Interviewer: The target is an SGNH family esterase domain-containing protein from Rhizobium etli.

Target sequence: MLAGGNEAVGAGEMIAAYQQLIARARLSGLKTMLCTLLPFEGTNPEFPKGGYYTSAKERIRQQVNHYIRNDADADATMDFDALMRDPARPTRLKPDYDCGDHIHPNDAGYRAMAEAIDLSFLD

Starting nanobody, numbered sequentially along the chain: DVQLVESGGGSVQAGGSLRLSCAASGKIPDILFGGWFRQAPGKEREGVAAGFTDSRTTYYADSVKGRFTVSLDNAENTVYLQMNSLKPEDTALYYCAALIETYDSSGRLTPSKYWGQGTQVTVSS

In silico complex, binder last:
């Protein structure tokens, strides 16, 4: 995402990278599934400038997720953001699925993700 | 324990409509992800439609896009499938499936999938 740490990655750059990965996969005969990005508010609060999560990163996440849901030319999509977010605070993981650091799922969260893949029938 | 019960199946003429319902029993946690699968005689079960409770994101088999609509109602713990413009090729046993937040015997949260028994849909030409 950040190469060398000198330039912030924006939504446009992430979307272009997704488009290139999809195109390369197709040239190789591979199918693609894109997953929406999980919320991460509250993670690593000791990261400089008030913590790792920022409103700018949330805007990027929302723009990328909009692309994945509506515009991506992937063979399939999986909406993990919808599955895993706290409905009352959708910039955060559900507490019951959070290992405690606000960014990594716990065992129940990973199980929910696996079962959703099974039920999605996206092949 | 959780049980899913389908209803609304039956026989219709081609071009007709049916609405399937799938209700989860008891006082249970909300359905997270729910959908419909179908199996015609001699064929493998295939996915038909699915969706999330907390999102407008829905999934449809190509063969039913534009004709079928899945919806979920958490207040009623019910998954619906509205089937319009039915074709003889839609004849199958239709199963409801749902991902539900349940607990195992030791009290740990174990989200699990559940299946209904199926309801027959027959479309005559």
């Amino acid at each position: 995402m950040l190469a060398g740490g000198n330039e912030a990655v924006g939504a446009g750059e992430m979307i272009a990278a997704y488009q290139q990965l999809i195109a390369r996969a197709r040239l190789s005969g591979l199918k693609t599934m894109l997953c929406t990005l999980l919320p991460f508010e509250g993670t690593n609060p000791e990261f400089p400038k008030g913590g790792y999560y920022t409103s700018a990163k949330e805007r990027i996440r929302q723009q990328v997720n909009h692309y994945i849901r509506n515009d991506a030319d992937a063979d399939a999509t999986m909406d993990f953001d919808a599955l895993m977010r706290d409905p009352a605070r959708p910039t955060r993981l559900k507490p019951d699925y959070d290992c405690g650091d606000h960014i990594h799922p716990n065992d129940a969260g990973y199980r929910a993700m696996a079962e959703a893949i099974d039920l999605s029938f996206l092949d | 324990d959780v049980q899913l019960v389908e209803s609304g199946g039956g026989s219709v003429q081609a071009g007709g409509s049916l609405r399937l319902s799938c209700a989860a029993s008891g006082k249970i946690p909300d359905i997270l992800f729910g959908g419909w699968f179908r199996q015609a005689p001699g064929k493998e079960r295939e996915g038909v439609a699915a969706g999330f409770t907390d999102s407008r994101t829905t999934y449809y088999a190509d063969s039913v896009k534009g004709r079928f609509t899945v919806s979920l109602d958490n207040a009623e713990n019910t998954v619906y499938l509205q089937m319009n413009s039915l074709k003889p090729e839609d004849t199958a046993l239709y199963y409801c499936a749902a991902l539900i937040e349940t607990y195992d015997s030791s009290g740990r949260l174990t989200p699990s999938k559940y299946w209904g028994q199926g309801t027959q849909v027959t479309v005559s030409s």

All structures and outcomes here are model predictions, untested by experiment.

After D54S/L109F, how well does this binder bind?

Designer: Probably far less well than before. In the parent, D54 in CDR2 forms a salt bridge with the target's R85, and L109 in CDR3 rests against the target's D96, Y97 and A108. Serine removes the charge and phenylalanine adds bulk. The variant cannot be placed reliably, and either mutation could be responsible.

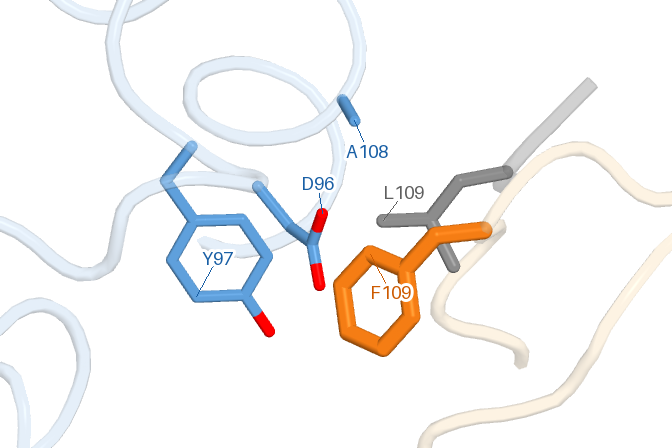
L109F beside D96, Y97 and A108, with the old side chain gray, the new one orange and target residues blue. Here and below, any dashes link polar atoms that lie close in one sampled model; the discussion ignores those that don't recur across predictions.

Interviewer: What happens to binding in the F52Y variant?

Designer: It likely goes down. F52 in CDR2 lies against the target's D79, A82 and L83. Tyrosine adds only a hydroxyl, yet the binder's position becomes uncertain, leaving no contacts to explain the loss.

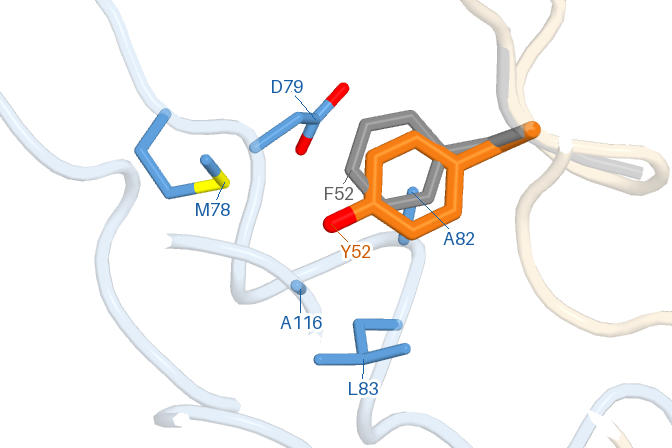
F52Y laid onto the parent's pose, near the target's D79, A82 and L83.

Interviewer: Could you check whether L109Q/P111L gives the target a stronger partner than the parent?

Designer: The prediction is a weaker one. In CDR3, glutamine 109 keeps the target's D96 but loses Y97 and A108, while leucine 111 touches Y97 and A112 as proline did. The binder's L99 also trades the target's A112 for L119. Lost nonpolar contact may matter, as may losing proline's rigidity.

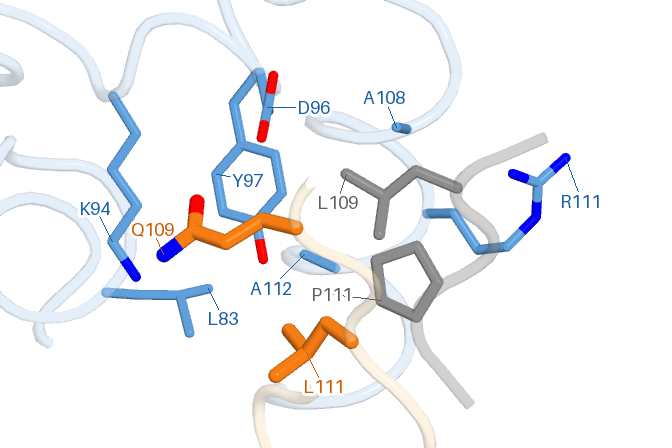
L109Q/P111L with the target's D96, Y97, A108 and A112.

Interviewer: How well does it bind after S55D/T110V?

Designer: Probably much less well, with no dependable arrangement of the complex. S55 in CDR2 hydrogen-bonds to the target's D79, so aspartate there could set two negative charges together. T110 in CDR3 touches the target's R111, and valine removes its hydroxyl. I suspect repulsion, but cannot separate the mutations.

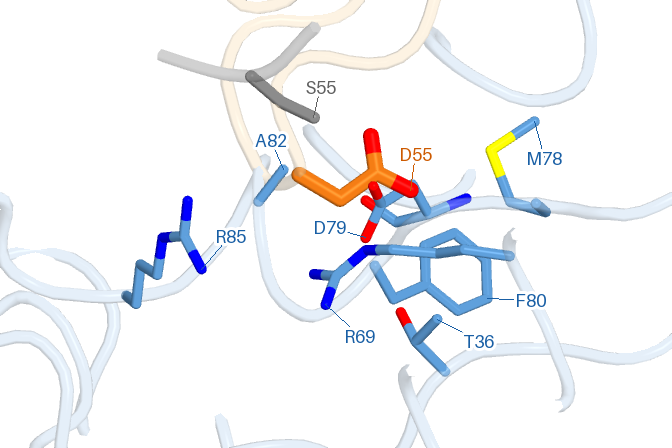
S55D laid onto the parent's pose, near the target's R69, D79 and R85.

Interviewer: What does T57I do to binding?

Designer: It likely goes up. Threonine at this CDR2 position only grazes the target's R69 and D79, whereas isoleucine settles against both. The binder's Y59 also gains contact with the target's S120. Charged side chains have hydrocarbon stems, which a slightly larger nonpolar residue may cover better. T57I becomes the parent.

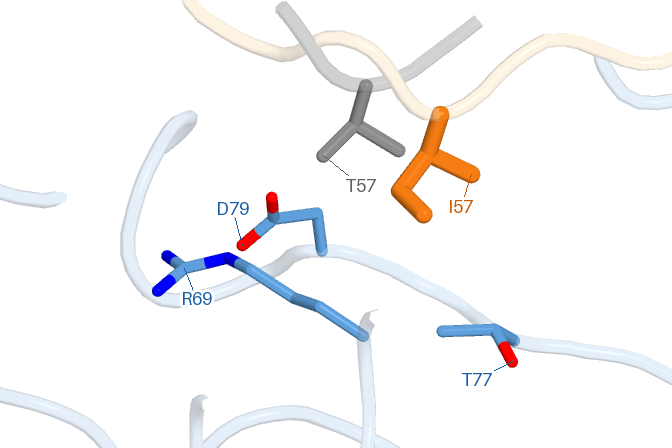
T57I beside the target's R69, T77 and D79.

Interviewer: Does L32I give the target a stronger partner?

Designer: No, a roughly equivalent one, by prediction. Either isomer at this CDR1 position touches the target's L83, preserving a hydrophobic pairing. The binder's L99 and L109 lose contact with the target's A116 and Y97 respectively, at no apparent cost. The parent stays.

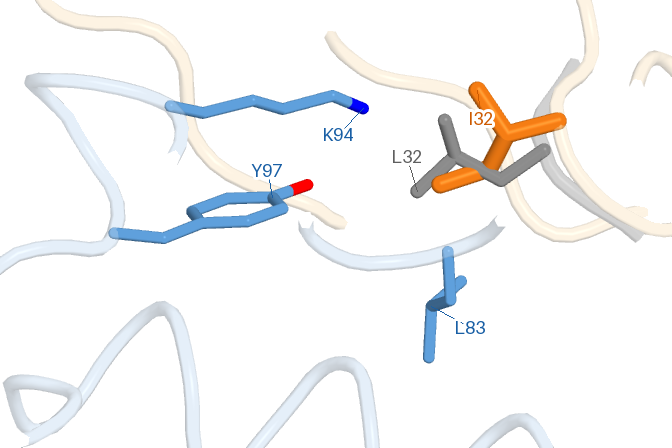
L32I with the target's L83, K94 and Y97.

Interviewer: After K113Y, how well does the binder bind?

Designer: Probably far less well. K113 in CDR3 forms salt bridges with the target's E115 and D118 and leans on L119. Tyrosine cannot supply the positive charge that this acidic helical patch seems to need, and the variant finds no convincing placement.

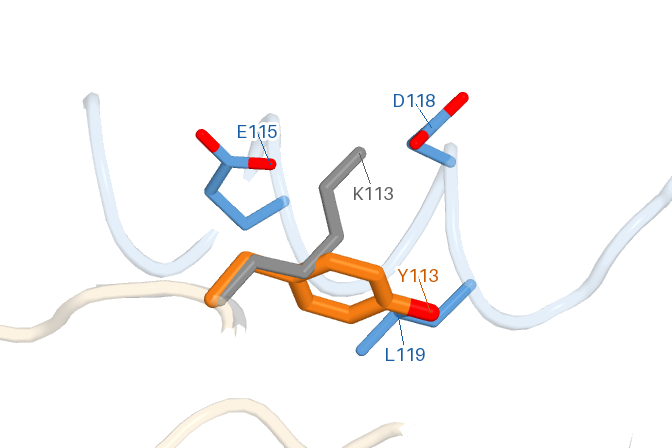
K113Y laid onto the parent's pose, by the target's E115, D118 and L119.

Interviewer: What happens to binding with L99Y?

Designer: It likely drops sharply. L99 in CDR3 fits against the target's helical residues A112, E115 and A116. The variant's pose is too uncertain to read, but a long, rigid aromatic side chain may not fit so close to a helix.

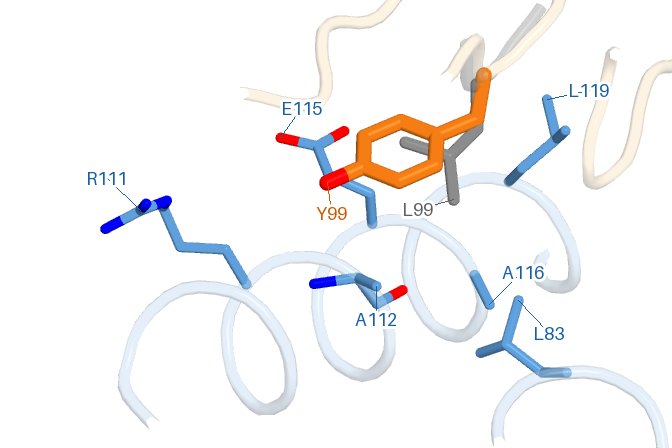
L99Y near the target's A112, E115, A116 and L119.

Interviewer: Does I57Y make a stronger partner than the parent?

Designer: No, it is predicted to be weaker. Isoleucine contacts the target's R69 and D79, while tyrosine just brushes D79. The binder's F33 loses the target's S120, and its Y59 loses L122. New contacts, including a hydrogen bond from Y59 to the target's M78 backbone, apparently fail to compensate. The ring may be the wrong shape for this spot.

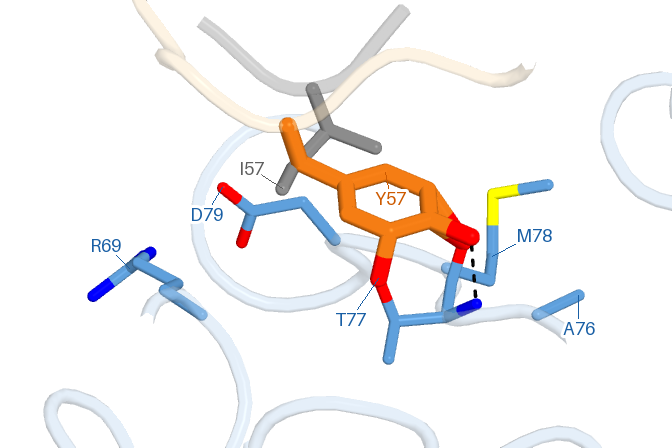
I57Y with the target's R69, T77, M78 and D79.

Interviewer: How well does it bind after S55L?

Designer: Probably much less well. Serine touches and hydrogen-bonds to the target's D79, but leucine has no hydroxyl and makes no lasting contact. The binder's R56 also moves against the target's R69, bringing positive charges together. Along with the aspartate variant, this suggests that position 55 suits a small hydrogen-bond donor.

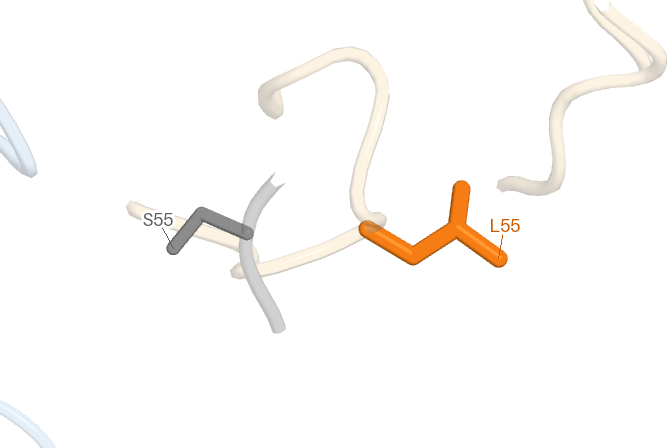
S55L with the old binder laid onto the new pose, and no target residue near enough to draw.

Interviewer: What happens to binding in the L32I/L99I variant?

Designer: It likely goes up. I32 keeps the target's L83. At binder position 99, isoleucine retains the target's E115 and A116 and exchanges A112 for the larger hydrophobic L119, while the binder's P111 loses contact with the target's R111. Since L32I alone changes little, the gain probably comes from L99I, though the two could cooperate. Both join the parent.

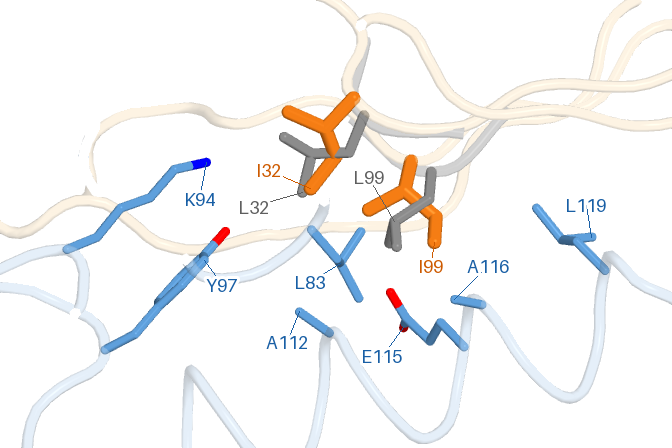
L32I/L99I with the target's L83, A112, E115, A116 and L119.

Interviewer: Could you check whether D54W gives a stronger partner?

Designer: A weaker one is expected. In this parent, D54 only skims the target's A82 and R85. Tryptophan reaches the target's P87, and there is a backbone hydrogen bond to R85, so the contacts don't explain the loss. Perhaps a negative charge near R85 helps even without a steady salt bridge.

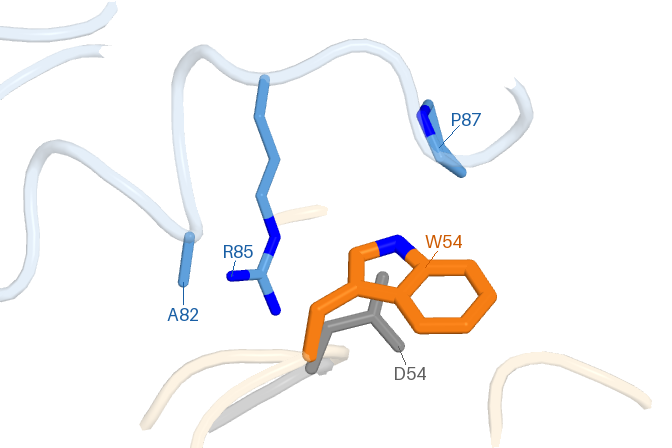
D54W beside the target's A82, R85 and P87.

Interviewer: After I57D/Y59S, how well does it bind?

Designer: Probably far less well, and the complex can no longer be modelled with confidence. In the parent's CDR2, I57 covers the target's R69, T77 and D79. Y59 hydrogen-bonds to the target's T77 backbone and lies against S120, F121 and L122. Aspartate could repel D79, and serine gives up the ring, so either might do the damage.

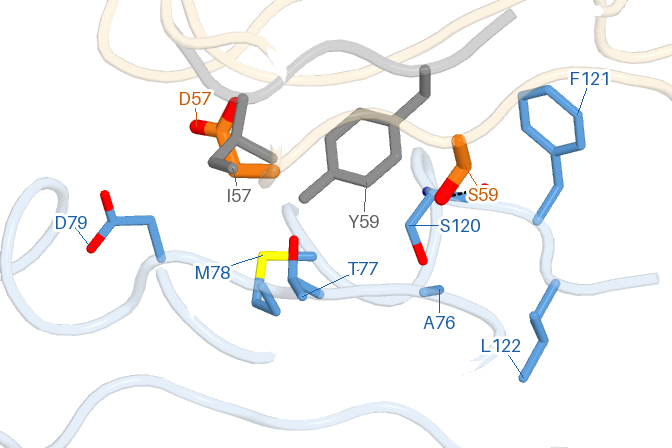
I57D/Y59S with the target's T77, D79, S120, F121 and L122.

Interviewer: What happens to binding with F52Y on the present parent?

Designer: It likely goes up. Phenylalanine touches the target's M78, D79 and L83. Tyrosine keeps the latter two and adds a hydrogen bond to the D79 backbone. The binder's D54 regains its salt bridge with R85, and its Y59 and K113 gain packing with the target's M78 and E115 respectively, although I57 loses T77. The same mutation fares worse on the starting design, so the intervening isoleucines may position the hydroxyl to find its partner. F52Y is carried forward.

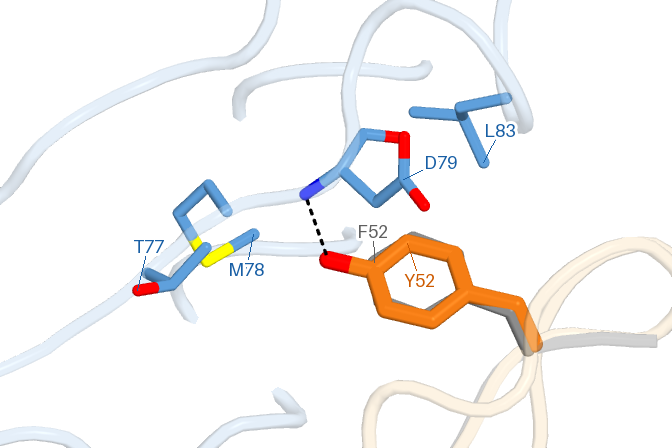
F52Y with the target's T77, M78, D79 and L83.

Interviewer: Does E101K/S112V give the target a stronger partner?

Designer: No, a much weaker one is predicted, in a different pose. E101 in CDR3 forms a salt bridge with the target's K94, and both touches and hydrogen-bonds to Y97. Lysine loses all of that. Binder position 112, also in CDR3, has no persistent contact as serine or valine. Charge reversal is the natural suspect, but valine could also disturb the loop.

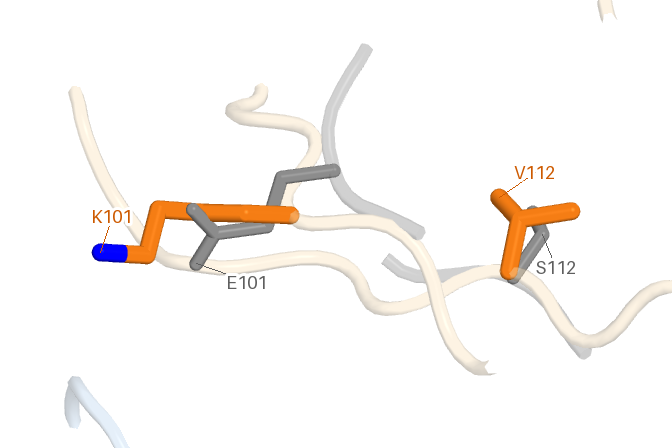
E101K/S112V with the old binder laid onto the new pose, and no target residue near enough to draw.

Interviewer: How well does the binder bind after I57Y/S112A?

Designer: Probably far less well. Tyrosine 57 keeps the target's R69 but loses D79. The binder's S55 also loses packing with D79, and its F33 and Y59 lose the target's S120. Binder position 112 again stays clear of the target. This echoes the earlier I57Y trial, though S112A may contribute indirectly.

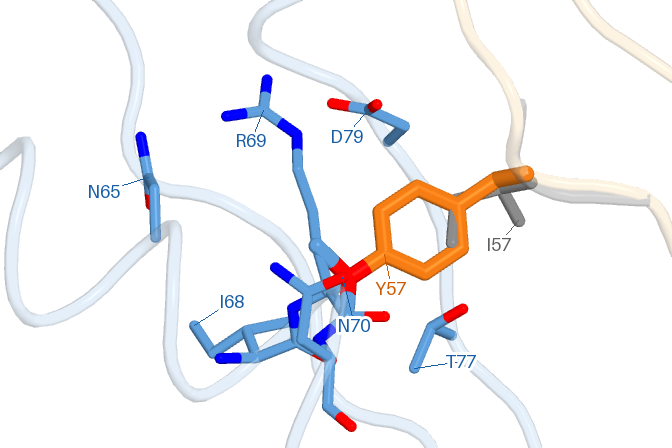
I57Y near the target's R69, T77 and D79.

Interviewer: Which design is best overall?

Designer: The one carrying L32I/F52Y/T57I/L99I. It is predicted to bind far better than the start, with a confidently modelled interface.

Final sequence: DVQLVESGGGSVQAGGSLRLSCAASGKIPDIIFGGWFRQAPGKEREGVAAGYTDSRITYYADSVKGRFTVSLDNAENTVYLQMNSLKPEDTALYYCAAIIETYDSSGRLTPSKYWGQGTQVTVSS

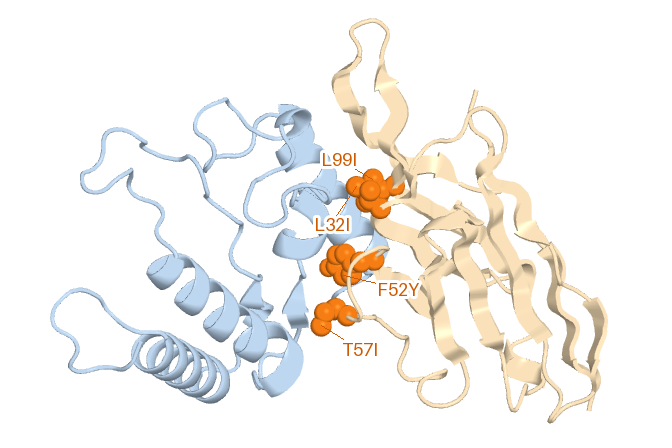
The final complex, with the target pale blue, the binder pale orange and side chains that differ from the start as orange spheres.

Interviewer: What does this target want from a binder?

Designer: The predictions favor close nonpolar packing alongside matched charges. Around the target's D79, they favor a small donor at binder position 55, isoleucine at 57 and, once the other mutations are present, tyrosine at 52. The binder's Y59 spans the target's T77, M78 and S120 to L122, while leucine or isoleucine at 32 covers the target's L83.

The target's helical surface around A116 and L119 suits a compact aliphatic residue at binder position 99, preferably isoleucine. The binder's F33, F37, A97 and W115 also gather around L119, and its L109 and P111 meet the target's D96 and Y97 respectively, though none of these is tested singly.

The favored charges are binder K113 opposite E115 and D118, binder E101 opposite K94, and binder D54 opposite R85. The predictions argue against removing or reversing them, against tyrosine at 57 or 99 and leucine at 55, and, more tentatively, against acidic residues facing the target's D79.